Side-chain edits to a minibinder against an MraZ domain

The starting design was a 67-residue minibinder whose two helices and connecting loop lay against strands and loops of an MraZ domain-containing protein from Bryobacterales. All structures and outcomes described here were computed, and none was measured.

Target sequence: MQERPANTAAIQRAPRGTYPARLDAGGRLKMPAKYVEHLQNIEDKSLYATIFNGLPRIFTNGSWERNLARLDNDPALKKRIAFYCDSVGGDVELDKQDRLTLPPRLREEAKLGEQTLRLRFYQDIITLYPESVYESECAEVRSTMEADQQRASSMGMGIDL

Starting design: MMTRRERLEARLARLERREAAIDAEEDRLTNNIHSPNDIELEQAWLRADYRADRVWRQMAEIRRQLA

The two are predicted to dock like this:
């Protein structure tokens, strides 16, 4: 009988799948409980909201620092990226009801009014997709998915199937 | 007979309990969102979130009057 993998590893990873959210007129949204649970297990609980690659995103501080460090060999670019992200973003916190408020400048720059969103927590970055943008990204990914999964299989993914 | 401040504080306390109940409802719905009934659960979640927003707005108004 093969032993199960330890369940502790599942507790330490960000929740998979996507979750609904709603940005209210005041720029607040409730974070899914599973996201909050994961964030509480991270040593540095600081959160940074900004726009990256055209989408609103909430970084854990660790994920932001790791991404910014990838630019260490181009300090001028790093400085410009950090300046821009600060200009539209800022530190955010969850309140006691597990809601956070997106900075007003972020909402203005991303043209975010009251709306429903689709959330994805990937690599310790929460991306906030307007529904139409999420549908477009899904369509784009689906257009190459058969070839992509064949390639992934050739690299050993799914070997247990 | 209660003062105006005491009436506002009592109403705020009721709204806080209602907000907490709605937050728990939202958590239960999103904790089950990847089940066979995902469409129905997302719709129920959306309705709950609109109710939470209305409660929060009522609380914000009361807090302004108590300030």
């Amino acid at each position: 009988m093969q032993e199960r993998p330890a369940n502790t590893a599942a507790i330490q990873r960000a929740p998979r799948g996507t979750y609904p959210a709603r940005l209210d007129a005041g720029g607040r949204l409730k974070m899914p409980a599973k996201y909050v649970e994961h964030l509480q297990n991270i040593e540095d609980k600081s959160l940074y909201a900004t726009i990256f690659n055209g989408l609103p995103r909430i970084f854990t501080n660790g994920s932001w620092e790791r991404n910014l460090a990838r630019l260490d060999n181009d300090p001028a670019l790093k400085k410009r990226i950090a300046f821009y992200c600060d200009s539209v973003g800022g530190d955010v916190e969850l309140d006691k009801q597990d809601r956070l408020t997106l900075p007003p400048r972020l909402r203005e720059e991303a043209k975010l009014g009251e709306q429903t969103l689709r959330l994805r927590f990937y690599q310790d970055i929460i991306t906030l997709y307007p529904e139409s943008v999420y549908e477009s990204e899904c369509a784009e990914v689906r257009s190459t998915m058969e070839a992509d999964q064949q390639r992934a299989s050739s690299m050993g993914m799914g070997i247990d199937l | 007979m209660m003062t105006r401040r005491e009436r506002l504080e009592a109403r705020l306390a009721r709204l806080e309990r209602r907000e907490a109940a709605i937050d728990a409802e939202e958590d239960r719905l999103t904790n089950n969102i990847h089940s066979p009934n995902d469409i129905e659960l997302e719709q129920a979640w959306l309705r709950a979130d609109y109710r939470a927003d209305r409660v929060w707005r009522q609380m914000a108004e009361i807090r302004r009057q108590l300030a």

The binder's first helix faced target Lys30, Gln97 and Arg99, its loop rested on target Gly17 to Pro20, and its second helix ran past target Pro20 to Arg22. Each round made one edit to the best design so far and was compared with it.

The first round introduced Tyr50Glu, and the prediction was much looser binding. The tyrosine had packed against target Arg22. Although glutamate could in principle pair with arginine, the variant had no reliable pose, suggesting that opposite charge could not replace the ring's surface.

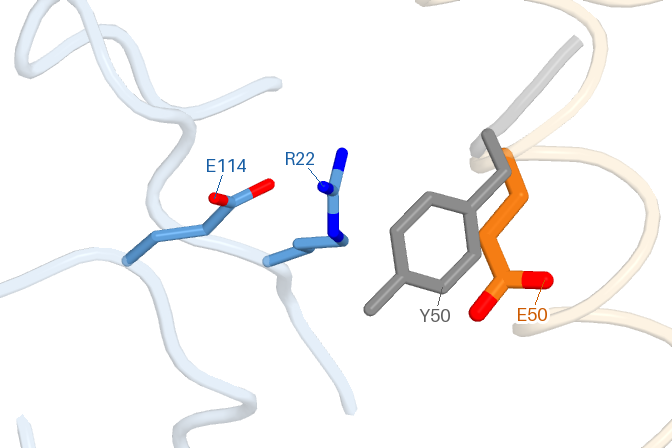
Tyr50Glu beside target Arg22 and Glu114, with the old side chain gray, the new one orange and target residues blue. Throughout, dashed lines are the polar contacts of just the one model drawn; the text follows the consensus of the predictions, so the two can differ.

What Asp27Phe did to predicted binding was weaken it greatly. The aspartate had formed a salt bridge with target Lys30 and touched target Ala33. Phenylalanine added bulk and removed the charge, either of which might explain why the binder could no longer be placed with confidence.

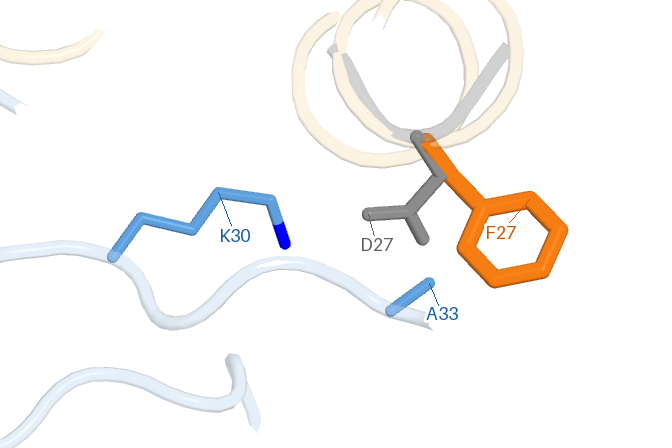
Asp27Phe, overlaid on the earlier pose, with target Lys30 and Ala33.

On the next prediction, Thr30Trp would make binding far weaker. The threonine had rested against target Tyr19, and with tryptophan no dependable arrangement emerged. The large indole probably did not fit the available space.

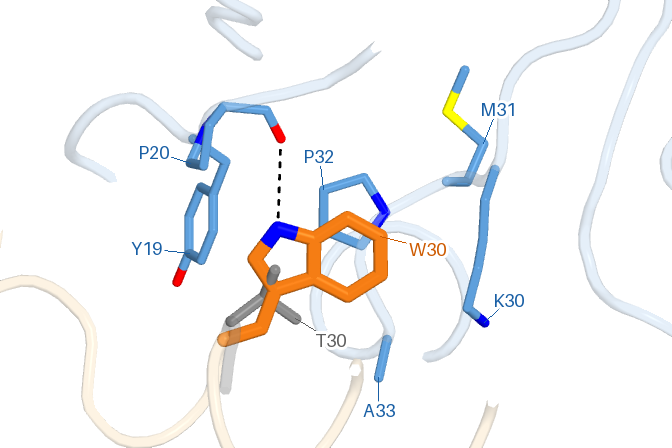
Thr30Trp near target Tyr19, Pro20 and Lys30 to Ala33.

With Glu26Tyr, the modelled binding became much looser. The glutamate had lain along target Lys30 while forming a salt bridge to target Arg99. The bulky, neutral tyrosine could not supply that pairing, and the pose became uncertain.

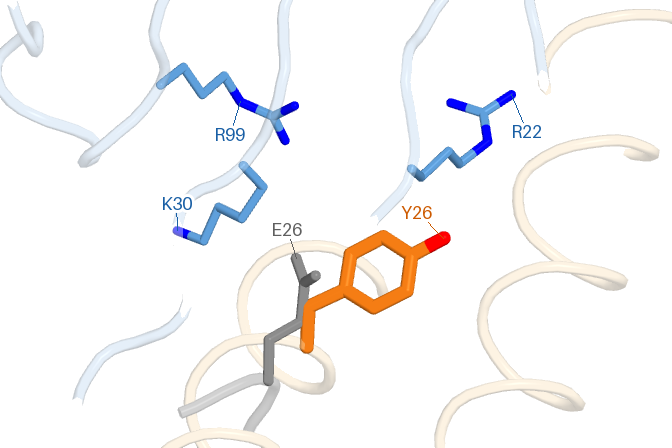
Glu26Tyr with target Arg22, Lys30 and Arg99.

The effect of Glu26Leu, at the same position, was to weaken predicted binding sharply. Leucine might have preserved packing against target Lys30, but it too left the pose unresolved. Excess bulk alone was therefore an unlikely explanation, and the lost bridge to target Arg99 a plausible one.

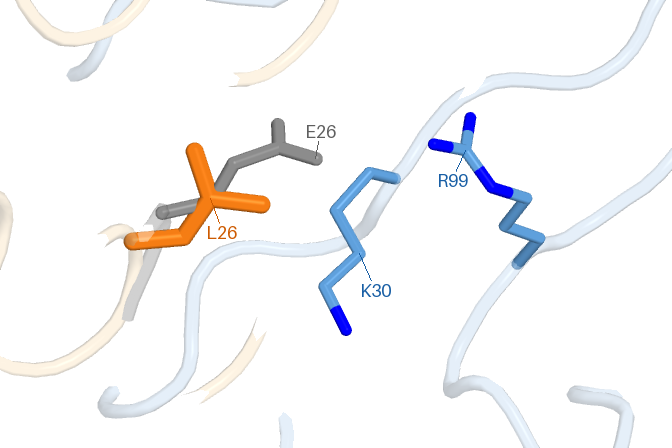
Glu26Leu with target Lys30 and Arg99.

Trp45Phe was predicted to make binding stronger. Tryptophan had covered target Pro20, Ala21 and Arg22, whereas phenylalanine packed against target Pro20 and Lys30, and binder Leu46 lost touch with target Arg22. The smaller ring perhaps sat more comfortably between the proline and the lysine's hydrocarbon stem. This edit was carried forward.

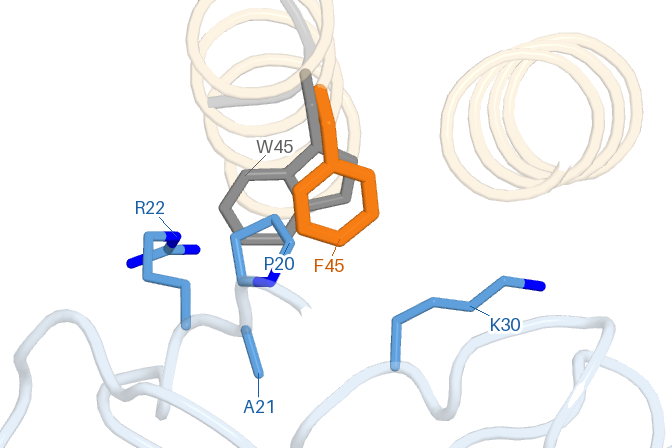
Trp45Phe among target Pro20, Ala21, Arg22 and Lys30.

Introducing His34Asn into the loop gave much looser computed binding. Histidine had packed against target Gly17 and Tyr19 and hydrogen-bonded to the backbone of target Thr18. Asparagine kept no lasting contact, presumably because it lacked the ring's reach and surface.

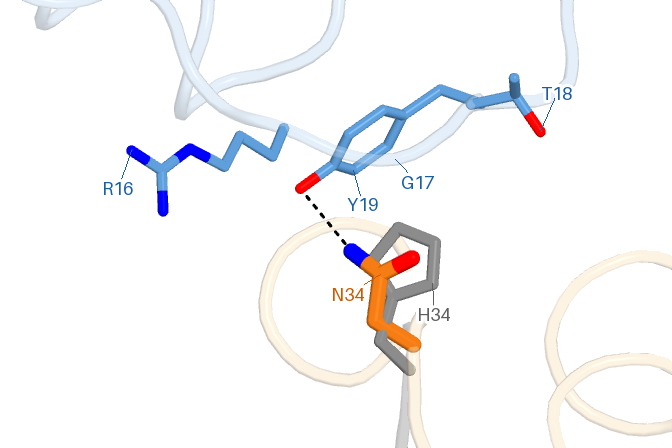
His34Asn beside target Arg16, Gly17, Thr18 and Tyr19.

What Asp53Glu did to modelled binding was strengthen it. Both acids formed a salt bridge with target Arg22, and both lay near the like charges of target Asp24 and Glu114. The extra methylene apparently let glutamate also pack against target Asp24 and hydrogen-bond to the backbone of target Ala25. Binder Asp49 gained a backbone hydrogen bond with target Arg22 as well. Glu53 joined Phe45 in the best design so far.

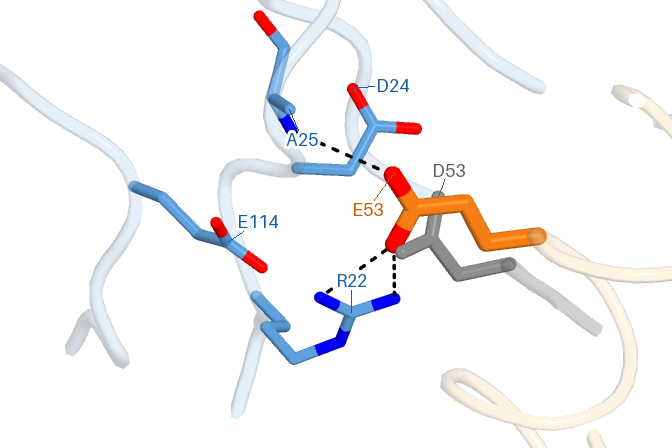
Asp53Glu with target Arg22, Asp24, Ala25 and Glu114.

According to the prediction, Phe45Met would make binding far weaker. The phenylalanine by then touched target Ala21 as well as Pro20 and Lys30, but methionine yielded no trustworthy pose. A flexible hydrophobic chain seemed a poor substitute for a rigid aromatic face.

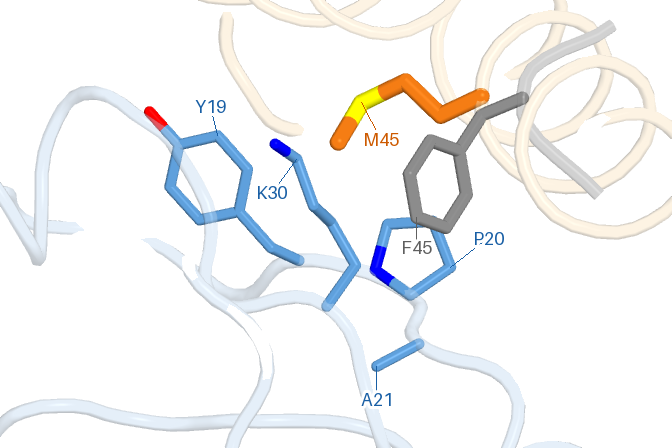
Phe45Met among target Tyr19, Pro20, Ala21 and Lys30.

When Tyr50Gln was introduced, predicted binding loosened greatly. Glutamine did not maintain the tyrosine's packing on target Arg22, and binder Asp49 lost its backbone hydrogen bond with that arginine. Since glutamate had fared similarly, the missing ring seemed more important than charge.

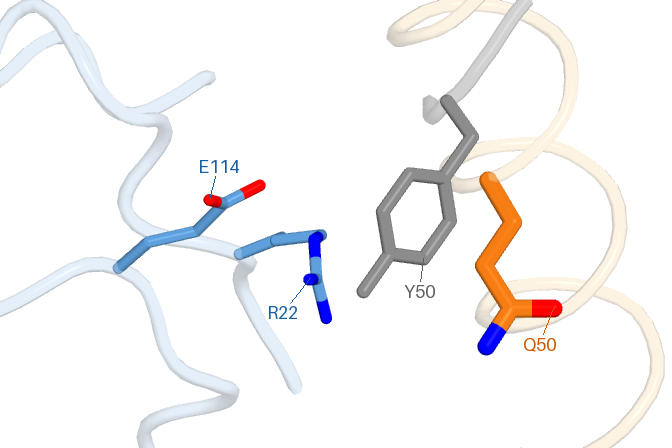
Tyr50Gln beside target Arg22 and Glu114.

The effect of Tyr50His was to leave computed binding about as it was. Histidine packed against target Arg22 as tyrosine had, consistent with a preference for a broad, flat group. Binder Asp23 also gained a salt bridge to target Lys30, without evident benefit, and Tyr50 was retained.

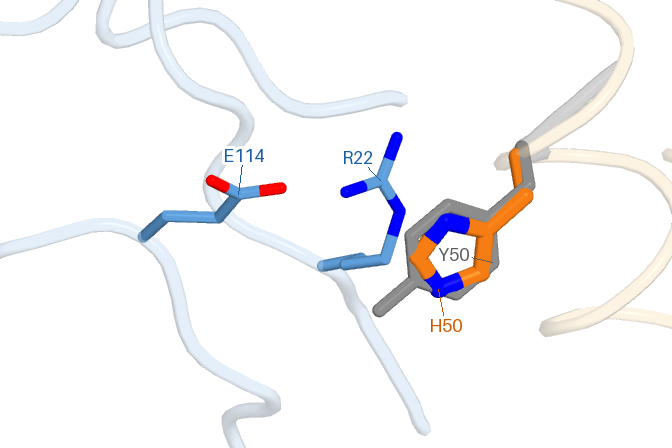
Tyr50His beside target Arg22 and Glu114.

Asp23Ser would, on the prediction, make binding stronger. In the best design so far, the aspartate merely packed against target Gln97. Serine kept that contact and hydrogen-bonded to target Lys30 and to both the side chain and backbone of Gln97. A small hydroxyl appeared to suit this polar spot better than a carboxylate, and the edit was kept.

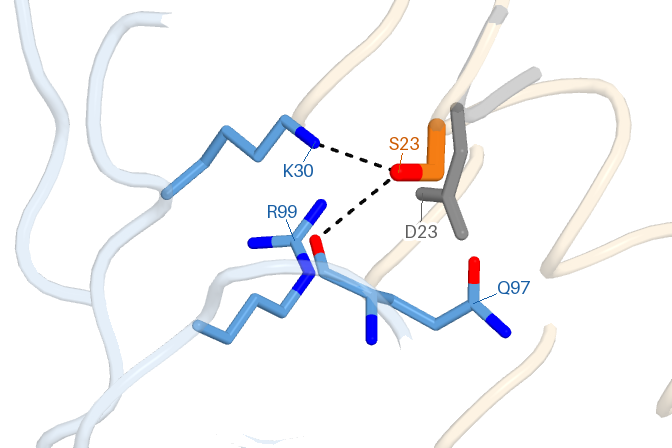
Asp23Ser with target Lys30, Gln97 and Arg99.

With Glu53Gln came much looser modelled binding. Glutamine touched target Arg22 and Asp24 but lacked the salt bridge to the arginine and the hydrogen bond to target Ala25. Binder Asp49 also lost its bonds with Arg22, and binder Phe45 its contact with target Ala21. The charge seemed to hold this region together, outweighing any repulsion from nearby target acids.

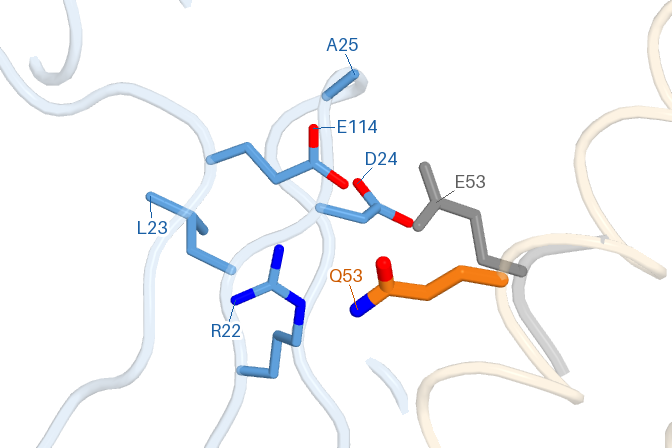
Glu53Gln with target Arg22 to Ala25 and Glu114.

What Leu46Phe did to predicted binding was leave it essentially unchanged. Leucine had touched only target Thr116, while phenylalanine also reached target Pro20 and Arg22. The contacts did not explain why the wider packing brought no gain. Leu46 stayed.

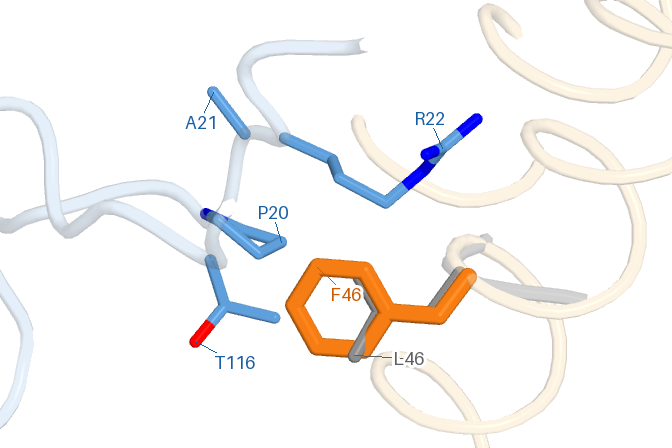
Leu46Phe with target Pro20, Ala21, Arg22 and Thr116.

Glu26Asp was expected from the computation to make binding far weaker. The charge was conserved, yet no convincing pose remained. Together with the tyrosine and leucine variants, this suggested that the position needed both an acid and enough length to lie along target Lys30 and reach target Arg99.

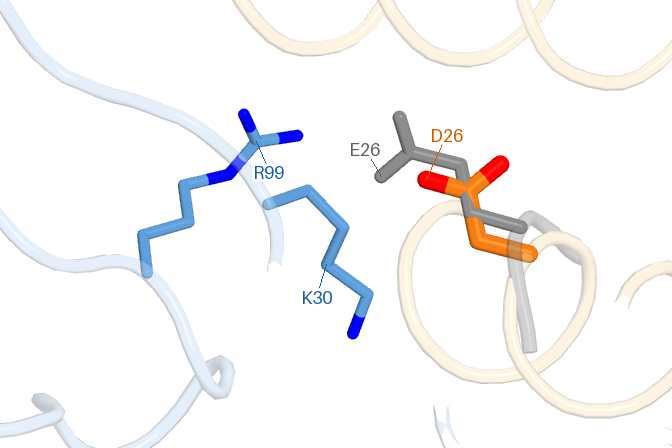
Glu26Asp with target Lys30 and Arg99.

On introducing Tyr50Arg, predicted binding held steady. The new arginine packed against target Arg22 despite their like charges. Guanidinium groups can stack face to face, which may explain why arginine, like histidine, could stand in for tyrosine when glutamate and glutamine could not. The edit was not adopted.

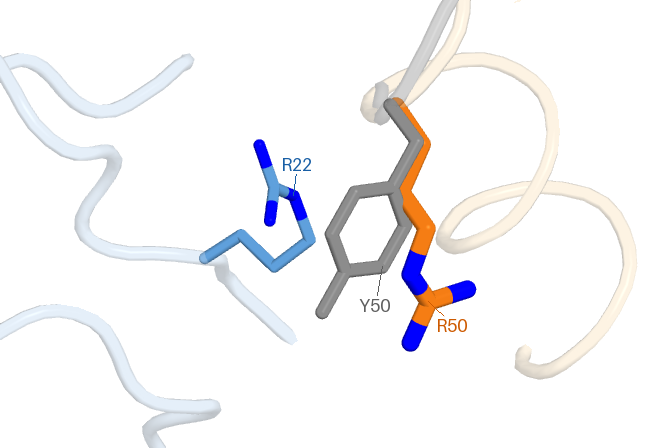
Tyr50Arg beside target Arg22.

The effect of Glu19Asp was to leave modelled binding much as before. The shorter acid exchanged packing on target Gln97 for a salt bridge with target Arg99. The loss and gain may have offset each other, and Glu19 remained.

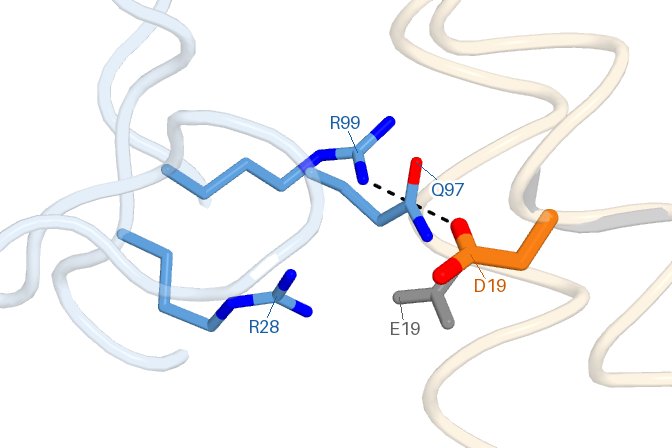
Glu19Asp with target Arg28, Gln97 and Arg99.

By the prediction, Asp49Pro would make binding much weaker. The aspartate had bridged target Arg22 and Arg99 and made a backbone hydrogen bond with the former, whereas proline only packed against Arg22. Binder Leu46 gained contact with target Pro20 to Arg22, while binder Phe45 lost target Ala21. Both the missing charge and proline's tendency to distort a helix could have contributed.

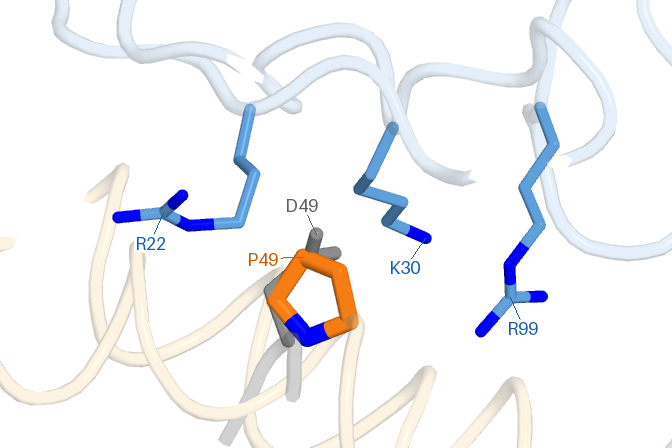
Asp49Pro with target Arg22, Lys30 and Arg99.

With Arg57Met, computed binding stayed about level. Arginine had only grazed target Ala25, and methionine made no persistent contact, so the position probably contributed little. Arg57 was left in place.

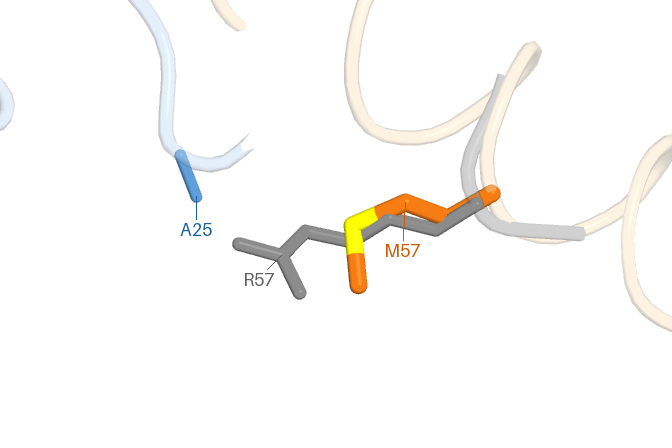
Arg57Met near target Ala25.

The best design overall combined Trp45Phe, Asp53Glu and Asp23Ser. It had a confidently modelled interface and was predicted to bind far better than the starting design.

Final design: MMTRRERLEARLARLERREAAISAEEDRLTNNIHSPNDIELEQAFLRADYRAERVWRQMAEIRRQLA

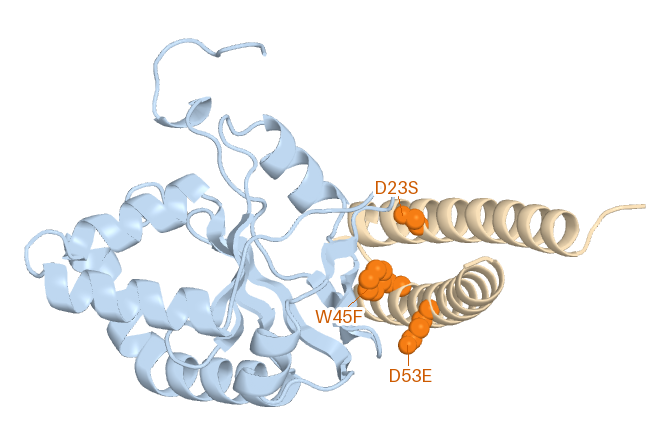
The final complex, with the target pale blue, the binder pale orange and side chains that differ from the start as orange spheres.

The predictions favored a binder that met the target's basic patch of Arg22, Lys30 and Arg99 with well-placed acids: glutamate at binder positions 26 and 53, and aspartate at 27 and 49. Beside these, they favored a small hydrogen-bonding serine at 23, phenylalanine at 45 against target Pro20 and Lys30, and a broad, flat group at 50 against target Arg22. Near target Tyr19, they favored keeping the binder's compact Thr30 and the ring of its His34. Binder positions 19, 46 and 57 tolerated the substitutions tried. The changes to avoid, on these predictions, were neutralizing the central acids, shortening Glu26, adding great bulk at 30, replacing the rings at 34, 45 or 50 with slim side chains, and placing proline at 49 in the second helix.